User: The target is UPF0235 protein EFT35_03510, or possibly one domain of it: MKRIEIKVVPNAPTDEVIEAEPLIVKVKAPATKGKANRAVITLLARYFNANVRIVSGTKGRRKIVEIEELE

The starting binder is a 90-residue minibinder: DEASLEFAMNFIRNHFRARRLSRSLLRFVASGASEAEIEAEISRVAERLTPIGMRIQGYEGENGEAERKSLARDFRKALRLLVKLWREAQ

This is the structural model for those sequences.
Amino acid sequence: MKRIEIKVVPNAPTDEVIEAEPLIVKVKAPATKGKANRAVITLLARYFNANVRIVSGTKGRRKIVEIEELE
Amino acid sequence: DEASLEFAMNFIRNHFRARRLSRSLLRFVASGASEAEIEAEISRVAERLTPIGMRIQGYEGENGEAERKSLARDFRKALRLLVKLWREAQ
């Protein structure tokens, strides 16, 4: 398992991951009702081919996520 | 809102407890339960999955009531789709 910091951009025109420090995660989903957070998890799970969860910063744009690699 | 439903579908497919609960739901459907009973069971399963899905998003306790309701709705949609697809494969 490893933990990384990300910056989330909701309401983006596309879903995309931009390699930067911190990693920039753009999602089309709005920030309301947890939709952006769920889209971030879905997108990062695909990007890393891993299980992803948010461990801090749930309500903010800067988050710490935990990545559990699939063997 | 497809990304949100996709989260619920992926959770049901991949998470150990979600797989057990979804298989139990399908056995309940196969036993000849009425549509009303199936809908009630879907709601029960969704309520059991929702706290786990909330923790994956970093919510703790009862924080995020609107987010919880939205996730529970997505789980109900995903479970209804699962039942529909299962029936079509029978």
């Amino acid at each position: 398992m490893k933990r990384i910091e990300i910056k989330v951009v909701p309401n983006a025109p596309t879903d995309e991951v931009i390699e930067a420090e911190p990693l920039i995660v753009k999602v089309k989903a709005p920030a309301t009702k947890g939709k952006a957070n769920r889209a971030v998890i879905t997108l990062l799970a695909r990007y890393f081919n891993a299980n992803v969860r948010i461990v801090s910063g749930t309500k903010g744009r800067r988050k710490i996520v935990e990545i559990e690699e699939l063997e | 809102d497809e990304a949100s439903l996709e989260f619920a579908m992926n959770f049901i497919r991949n998470h150990f407890r979600a797989r057990r609960l979804s298989r139990s739901l399908l056995r309940f459907v196969a036993s000849g339960a009425s549509e009303a009973e199936i809908e009630a069971e879907i709601s029960r399963v969704a309520e059991r999955l929702t706290p786990i899905g909330m923790r994956i998003q970093g919510y703790e306790g009862e924080n995020g009531e609107a987010e919880r309701k939205s996730l529970a709705r997505d789980f109900r949609k995903a479970l209804r789709l699962l039942v529909k697809l299962w029936r079509e494969a029978q």

Where do they meet?

Model: The site spans a target helix bearing Lys35, Arg38, Ile41, Thr42 and Arg46, a strand including Asn51 to Ile54, and loops carrying Lys33 and Thr58. The binder engages it mainly through helices 1, 3 and 4. All structures and outcomes here are computed predictions, with no binding measured.

User: Take the best design so far as the template for each mutant. What does A66E do? Binder Ala66, in helix 4, only grazes target Lys33.

Model: The ranking is essentially unchanged, so the template stays. Glu66 rests against Lys33 without forming a salt bridge, while binder Gly58 loses its backbone hydrogen bond to target Ile54.

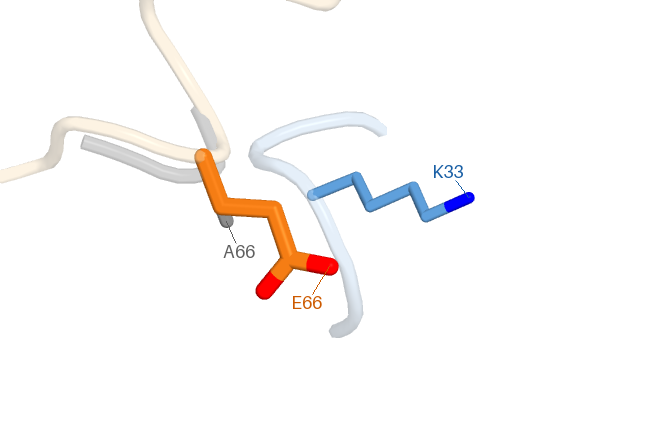
A66E beside target Lys33, with the old side chain gray, the new one orange and target residues blue. Throughout, dashed lines are the polar contacts of just the one model drawn; the text goes by what most predictions agree on, which may be fewer bonds.

User: And F7Y/Y59M? Binder Phe7, in helix 1, lies against target Arg38 and Ile41, and loop residue Tyr59 against target Thr58.

Model: This mutant ranks lower and cannot be placed reliably on the target. An added hydroxyl may suit the nonpolar spot by Ile41 poorly, but losing the Tyr59 ring could also be responsible.

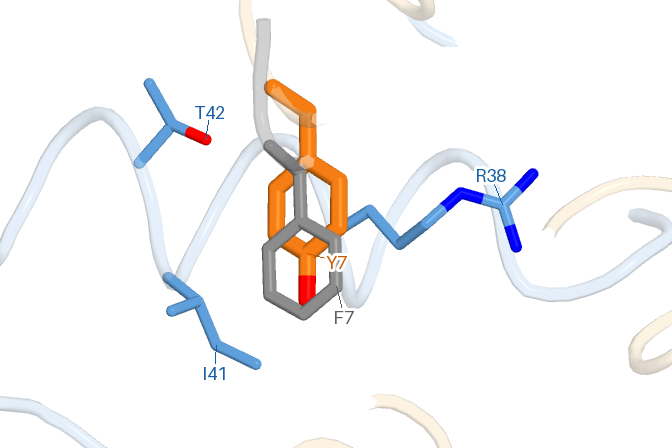
F7Y with target Arg38, Ile41 and Thr42.

User: What about A3E/A8L, both in helix 1? Ala3 touches target Ala39, and Ala8 has no consistent partner.

Model: The pair is predicted to bind better and becomes the template. Glu3 just brushes target Ala29, and Leu8 stays off the target. Binder Asp74 gains a salt bridge to target Lys35, although Gln57 and Gly58 lose hydrogen bonds to target Thr58. Extra negative charge may suit this basic surface, or leucine may steady the binder; the two effects cannot be separated.

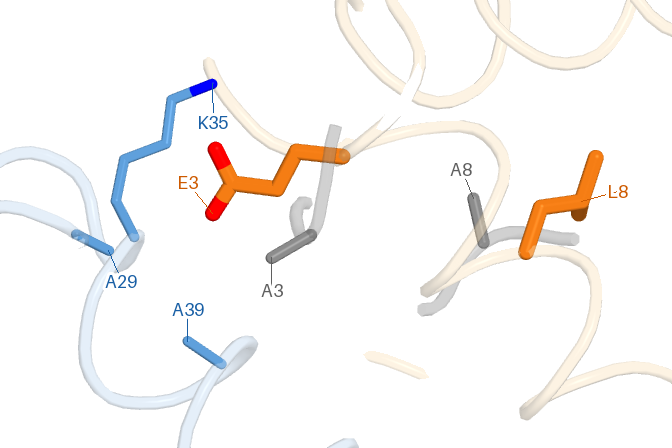
A3E/A8L with target Ala29, Lys35 and Ala39.

User: How does F16R/I56L fare? Phe16, in helix 2, makes no lasting target contact. Ile56, in helix 3, touches target Ile41 and pairs its backbone with target Ile54.

Model: It ranks higher, and both mutations are carried forward. Arg16 finds no partner, and Leu56 keeps the backbone pairing. Binder Gln57 regains its bond to Thr58 but leaves target Arg38, and binder Glu6 loses its hold on target Thr42 and Arg46. These contacts do not readily explain the gain.

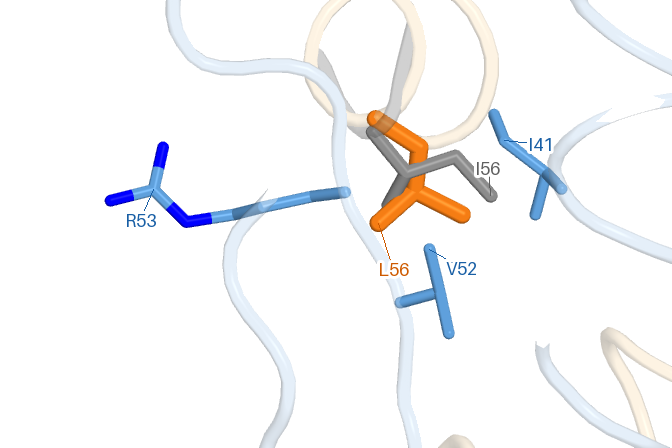
I56L with target Ile41, Val52 and Arg53.

User: Binder Leu71, in helix 4, sits against target Arg38. What happens with L71F?

Model: The modelled interface deteriorates sharply. Phe71 still touches Arg38 and binder Gln57 gains contacts, but binder Ser70 loses its hydrogen bond to that arginine. The bulkier ring probably disturbs the fit around Arg38.

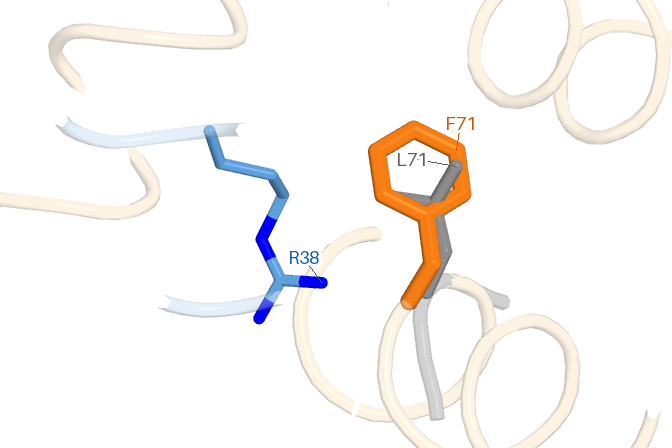
L71F beside target Arg38.

User: And F7L/E67M? Phe7 covers target Arg38 and Ile41, while Glu67, in helix 4, leans on target Lys33.

Model: Predicted binding is far worse, and no dependable arrangement of the complex emerges. Leucine may fill the ring's space poorly, and methionine removes a negative charge near a lysine. Either could account for the drop.

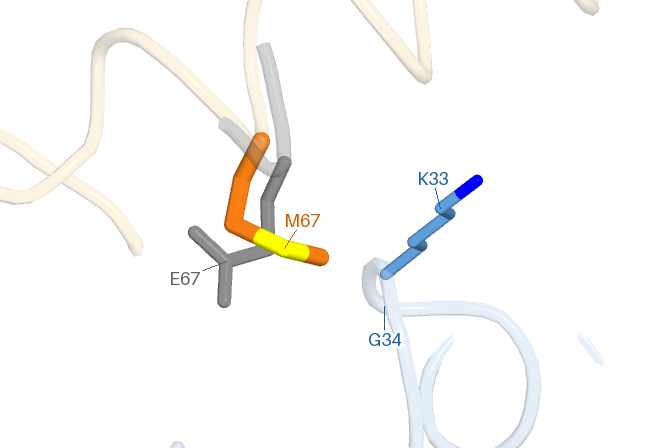
E67M laid onto the template's pose, with target Lys33 and Gly34.

User: What of N14F/S70D? Asn14, in helix 1, hydrogen-bonds to target Asn51. Ser70 touches target Lys33 and hydrogen-bonds to Arg38.

Model: This mutant ranks much lower, and its position on the target is uncertain. Phenylalanine cannot replace the side-chain hydrogen bonding of asparagine, and aspartate may fit differently from serine despite its complementary charge. Neither is tested alone.

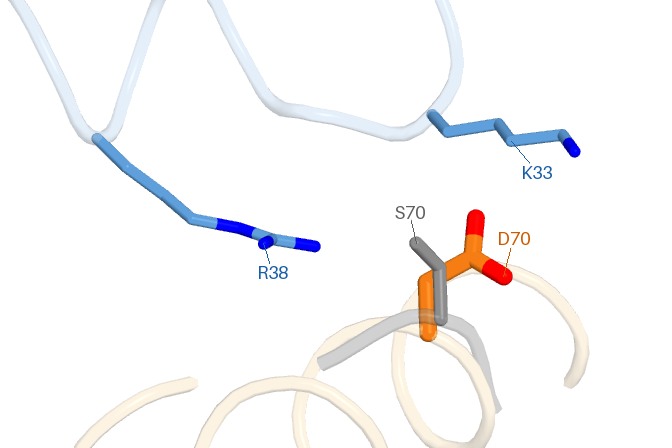
S70D laid onto the template's pose, with target Lys33 and Arg38.

User: How about E3W/E6P? These helix 1 glutamates only skim target Ala29 and Thr42, respectively.

Model: The pair is expected to reduce affinity. Trp3 reaches target Ala39, and Pro6 still skims Thr42. Proline lacks the backbone NH that a helix uses and may distort the turn before Phe7, though tryptophan's bulk or the lost charge could also matter.

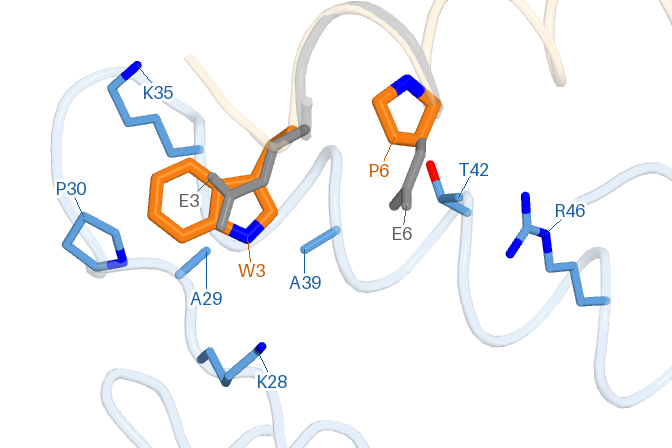
E3W/E6P with target residues including Ala29, Ala39, Thr42 and Arg46.

User: Consider L56Y/S70E. Binder Leu56 pairs with the backbone of target Ile54, and Ser70 contacts target Lys33 and Arg38.

Model: It ranks about level with the template, which is retained. Tyr56 keeps the pairing, hydrogen-bonds to target Asn51 and touches Arg53. Glu70 trades the Arg38 hydrogen bond for a salt bridge to target Lys35. Gains and losses may cancel, so added contacts need not mean a better design.

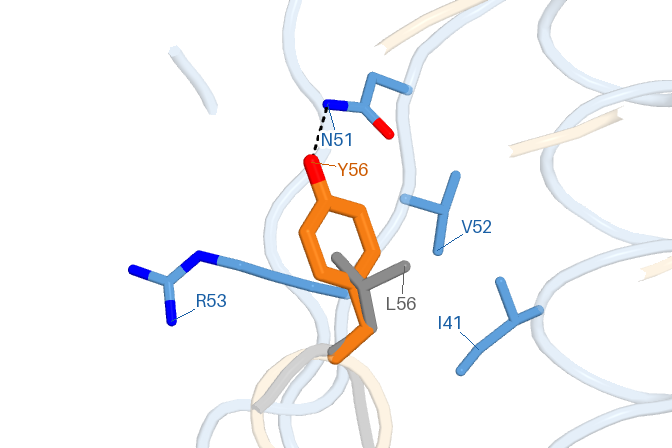
L56Y with target Ile41, Asn51, Val52 and Arg53.

User: And E6R, where binder Glu6 has only slight contact with target Thr42?

Model: Predicted binding hardly moves, and the template stands. Arg6 is just as loosely engaged with Thr42, which suggests that the charge here matters little.

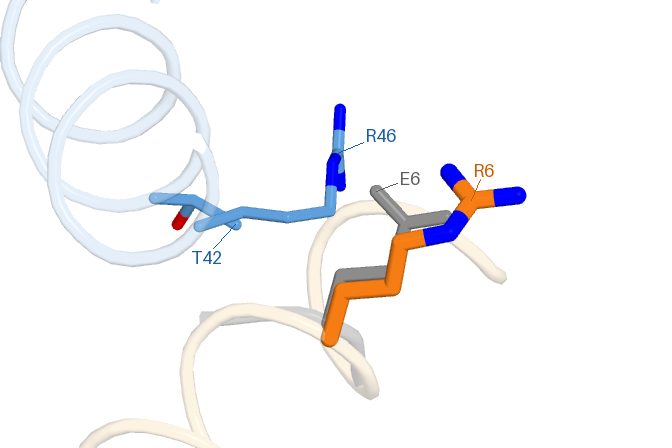
E6R with target Thr42 and Arg46.

User: Binder Arg13, in helix 1, lightly brushes target Ala45, Arg46, Asn49 and Leu70. What does R13I do?

Model: It is expected to hurt. Ile13 makes no consistent target contact. A long polar side chain probably suits this rim better than a short, branched hydrophobic one.

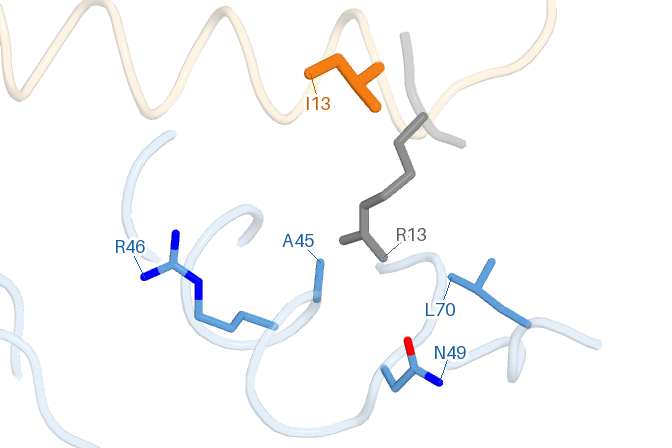
R13I with target Ala45, Arg46, Asn49 and Leu70.

User: What about N10A/L71F? Asn10, in helix 1, grazes target Ile41 and Ala45, and Leu71 rests on target Arg38.

Model: The mutant is predicted to bind much worse. Ala10 touches target Thr42 and Phe71 stays on Arg38, but binder Ser70 again loses its hydrogen bond, and Asn14 and Gln57 give up packing with target Asn51 and Asn37, respectively. L71F alone causes a large drop, so it may well explain this one.

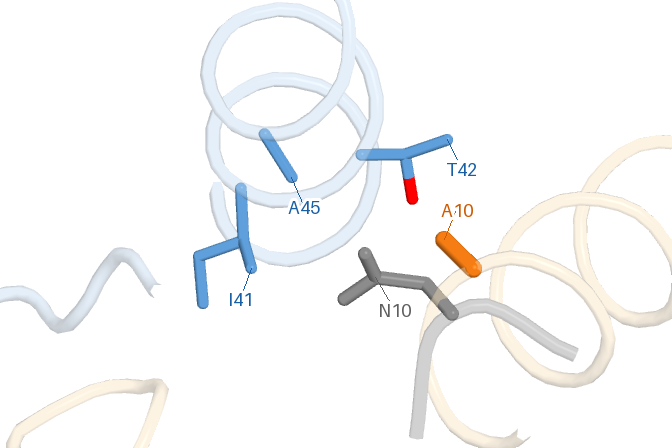
N10A with target Ile41, Thr42 and Ala45.

User: Phe11, also in helix 1, has no regular contact with the target. How does F11L turn out?

Model: It ranks far higher and becomes the template. Leu11 does not engage the target either, so contacts offer no explanation. One possibility is that leucine fits better within the binder and helps position the interface helices.

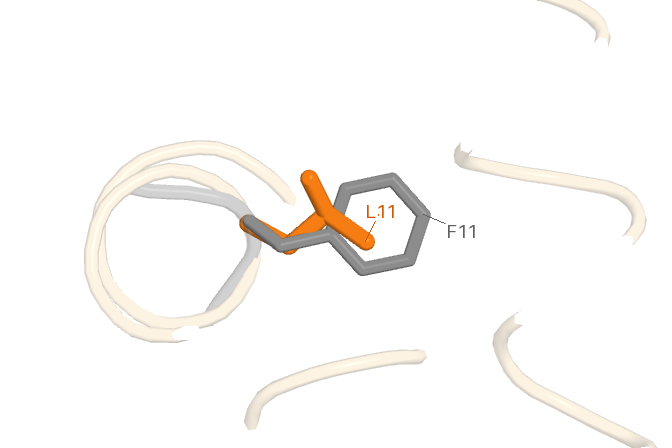
F11L, with no target residue close enough to be drawn.

User: And G58N/D74N? Loop residue Gly58 pairs with the backbone of target Ile54. Asp74, in helix 4, forms salt bridges with target Lys35 and Arg38.

Model: The modelled interface deteriorates. Asn58 touches Ile54 and hydrogen-bonds to target Val55 and Thr58, but the original pairing is gone. Neutral Asn74 only brushes Arg38. Losing the salt bridges is a plausible cause, although the loop change may contribute.

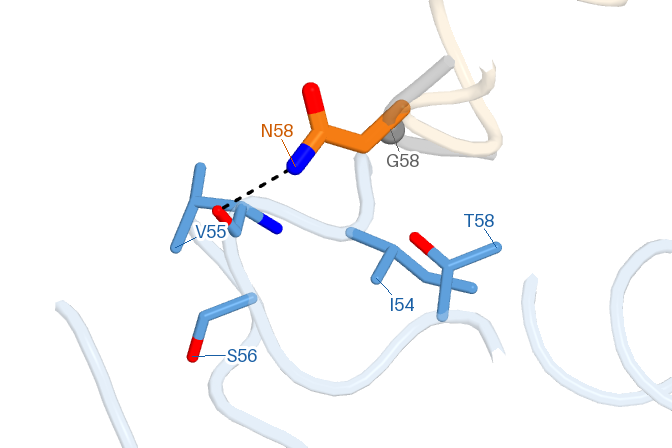
G58N with target Ile54, Val55, Ser56 and Thr58.

User: What happens with R13M/L71E? Binder Arg13 now just reaches target Arg46, and Leu71 lies against target Arg38.

Model: This pair ranks lower. Met13 has no stable partner. Glu71 makes a salt bridge with Arg38, while binder Asp74 loses its own with Lys35. The new charge pair may not repay the loss of leucine's nonpolar surface, though Met13 could share the blame.

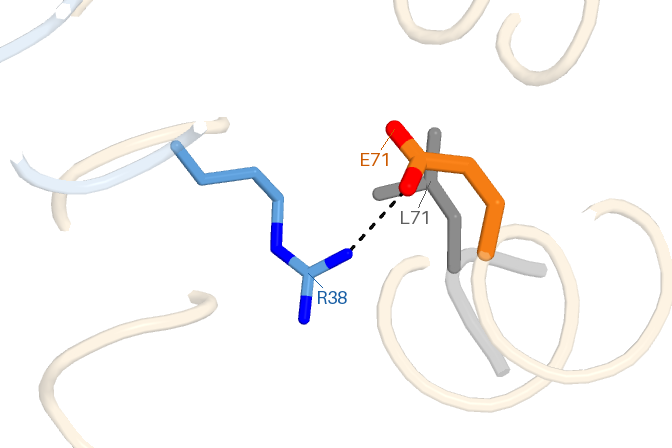
L71E beside target Arg38.

User: How about R13K/G58S, starting from Arg13's faint contact with target Arg46 and Gly58's backbone pairing with target Ile54?

Model: No clear change in affinity is predicted, and the template is kept. Lys13 hydrogen-bonds to target Asn49, Ser58 bonds to the Ile54 backbone, and binder Asp1 loses a salt bridge to target Lys35. Both replacements seem tolerated, perhaps because lysine stays long and positive and serine is small.

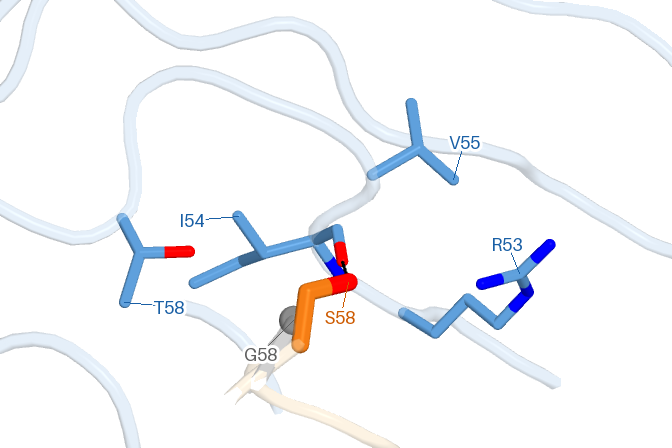
G58S with target Arg53, Ile54, Val55 and Thr58.

User: And E6Y/F7S? Binder Glu6 skims target Thr42 and Arg46, while Phe7 sits on target Arg38 and Ile41.

Model: A large loss of affinity is expected. Tyr6 lies against Thr42 and Arg46 and hydrogen-bonds to the latter, but Ser7 only grazes Thr42, and the Asp1 salt bridge disappears. Uncovering Arg38 and Ile41 is the likely cost, consistent with the other mutants that replace Phe7.

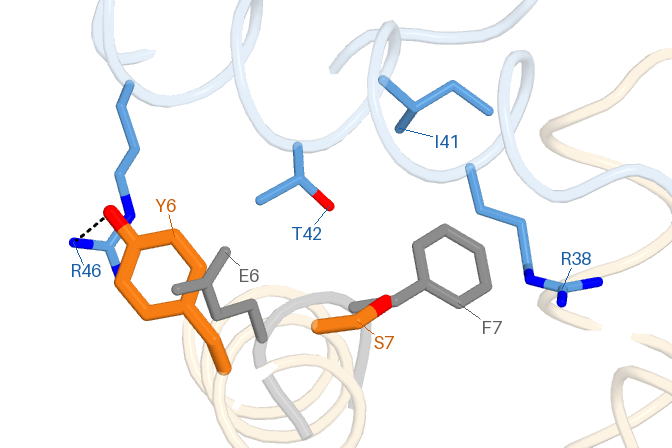
E6Y/F7S with target Arg38, Ile41, Thr42 and Arg46.

User: What does L71E do alone, replacing the leucine against target Arg38?

Model: It is predicted to bind worse. Glu71 again forms the salt bridge, and binder Gln57 also comes to touch Arg38. Taken with L71F, this suggests that the position needs a moderately sized nonpolar side chain against the arginine.

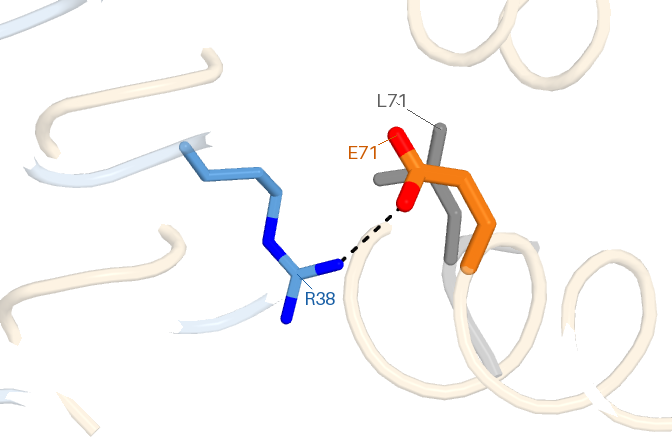
L71E as a single mutation, beside target Arg38.

User: Which design is best overall?

Model: The template carrying A3E/A8L/F11L/F16R/I56L ranks far above the start and has a confidently predicted interface. Its sequence is: DEESLEFLMNLIRNHRRARRLSRSLLRFVASGASEAEIEAEISRVAERLTPIGMRLQGYEGENGEAERKSLARDFRKALRLLVKLWREAQ

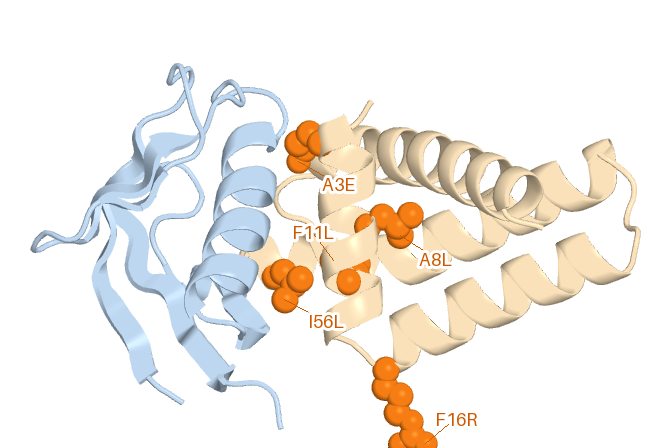
The final complex, with the target pale blue, the binder pale orange and side chains that differ from the start as orange spheres.

User: So what does this target want from a binder?

Model: The predictions favor surrounding target Arg38 with both nonpolar surface and negative charge: binder Phe7 across Arg38 and Ile41, Leu71 against Arg38, and Asp74 bridging Arg38 and Lys35. Leu71 is tested directly, whereas the evidence for Phe7 and Asp74 comes from paired mutations.

At the target strand, they favor keeping backbone hydrogen bonds to Ile54, made by Leu56 and a small residue at 58. Binder Asn14 meets target Asn51, Gln57 and Tyr59 meet Thr58, and Glu67 meets Lys33. Position 13 seems to prefer a long, positive side chain, and leucine is strongly favored over phenylalanine at 11, despite making no target contact.

They argue against phenylalanine or glutamate at 71 and isoleucine at 13, and less certainly against replacing Phe7, neutralizing Asp74, or placing proline at 6 or phenylalanine at 14.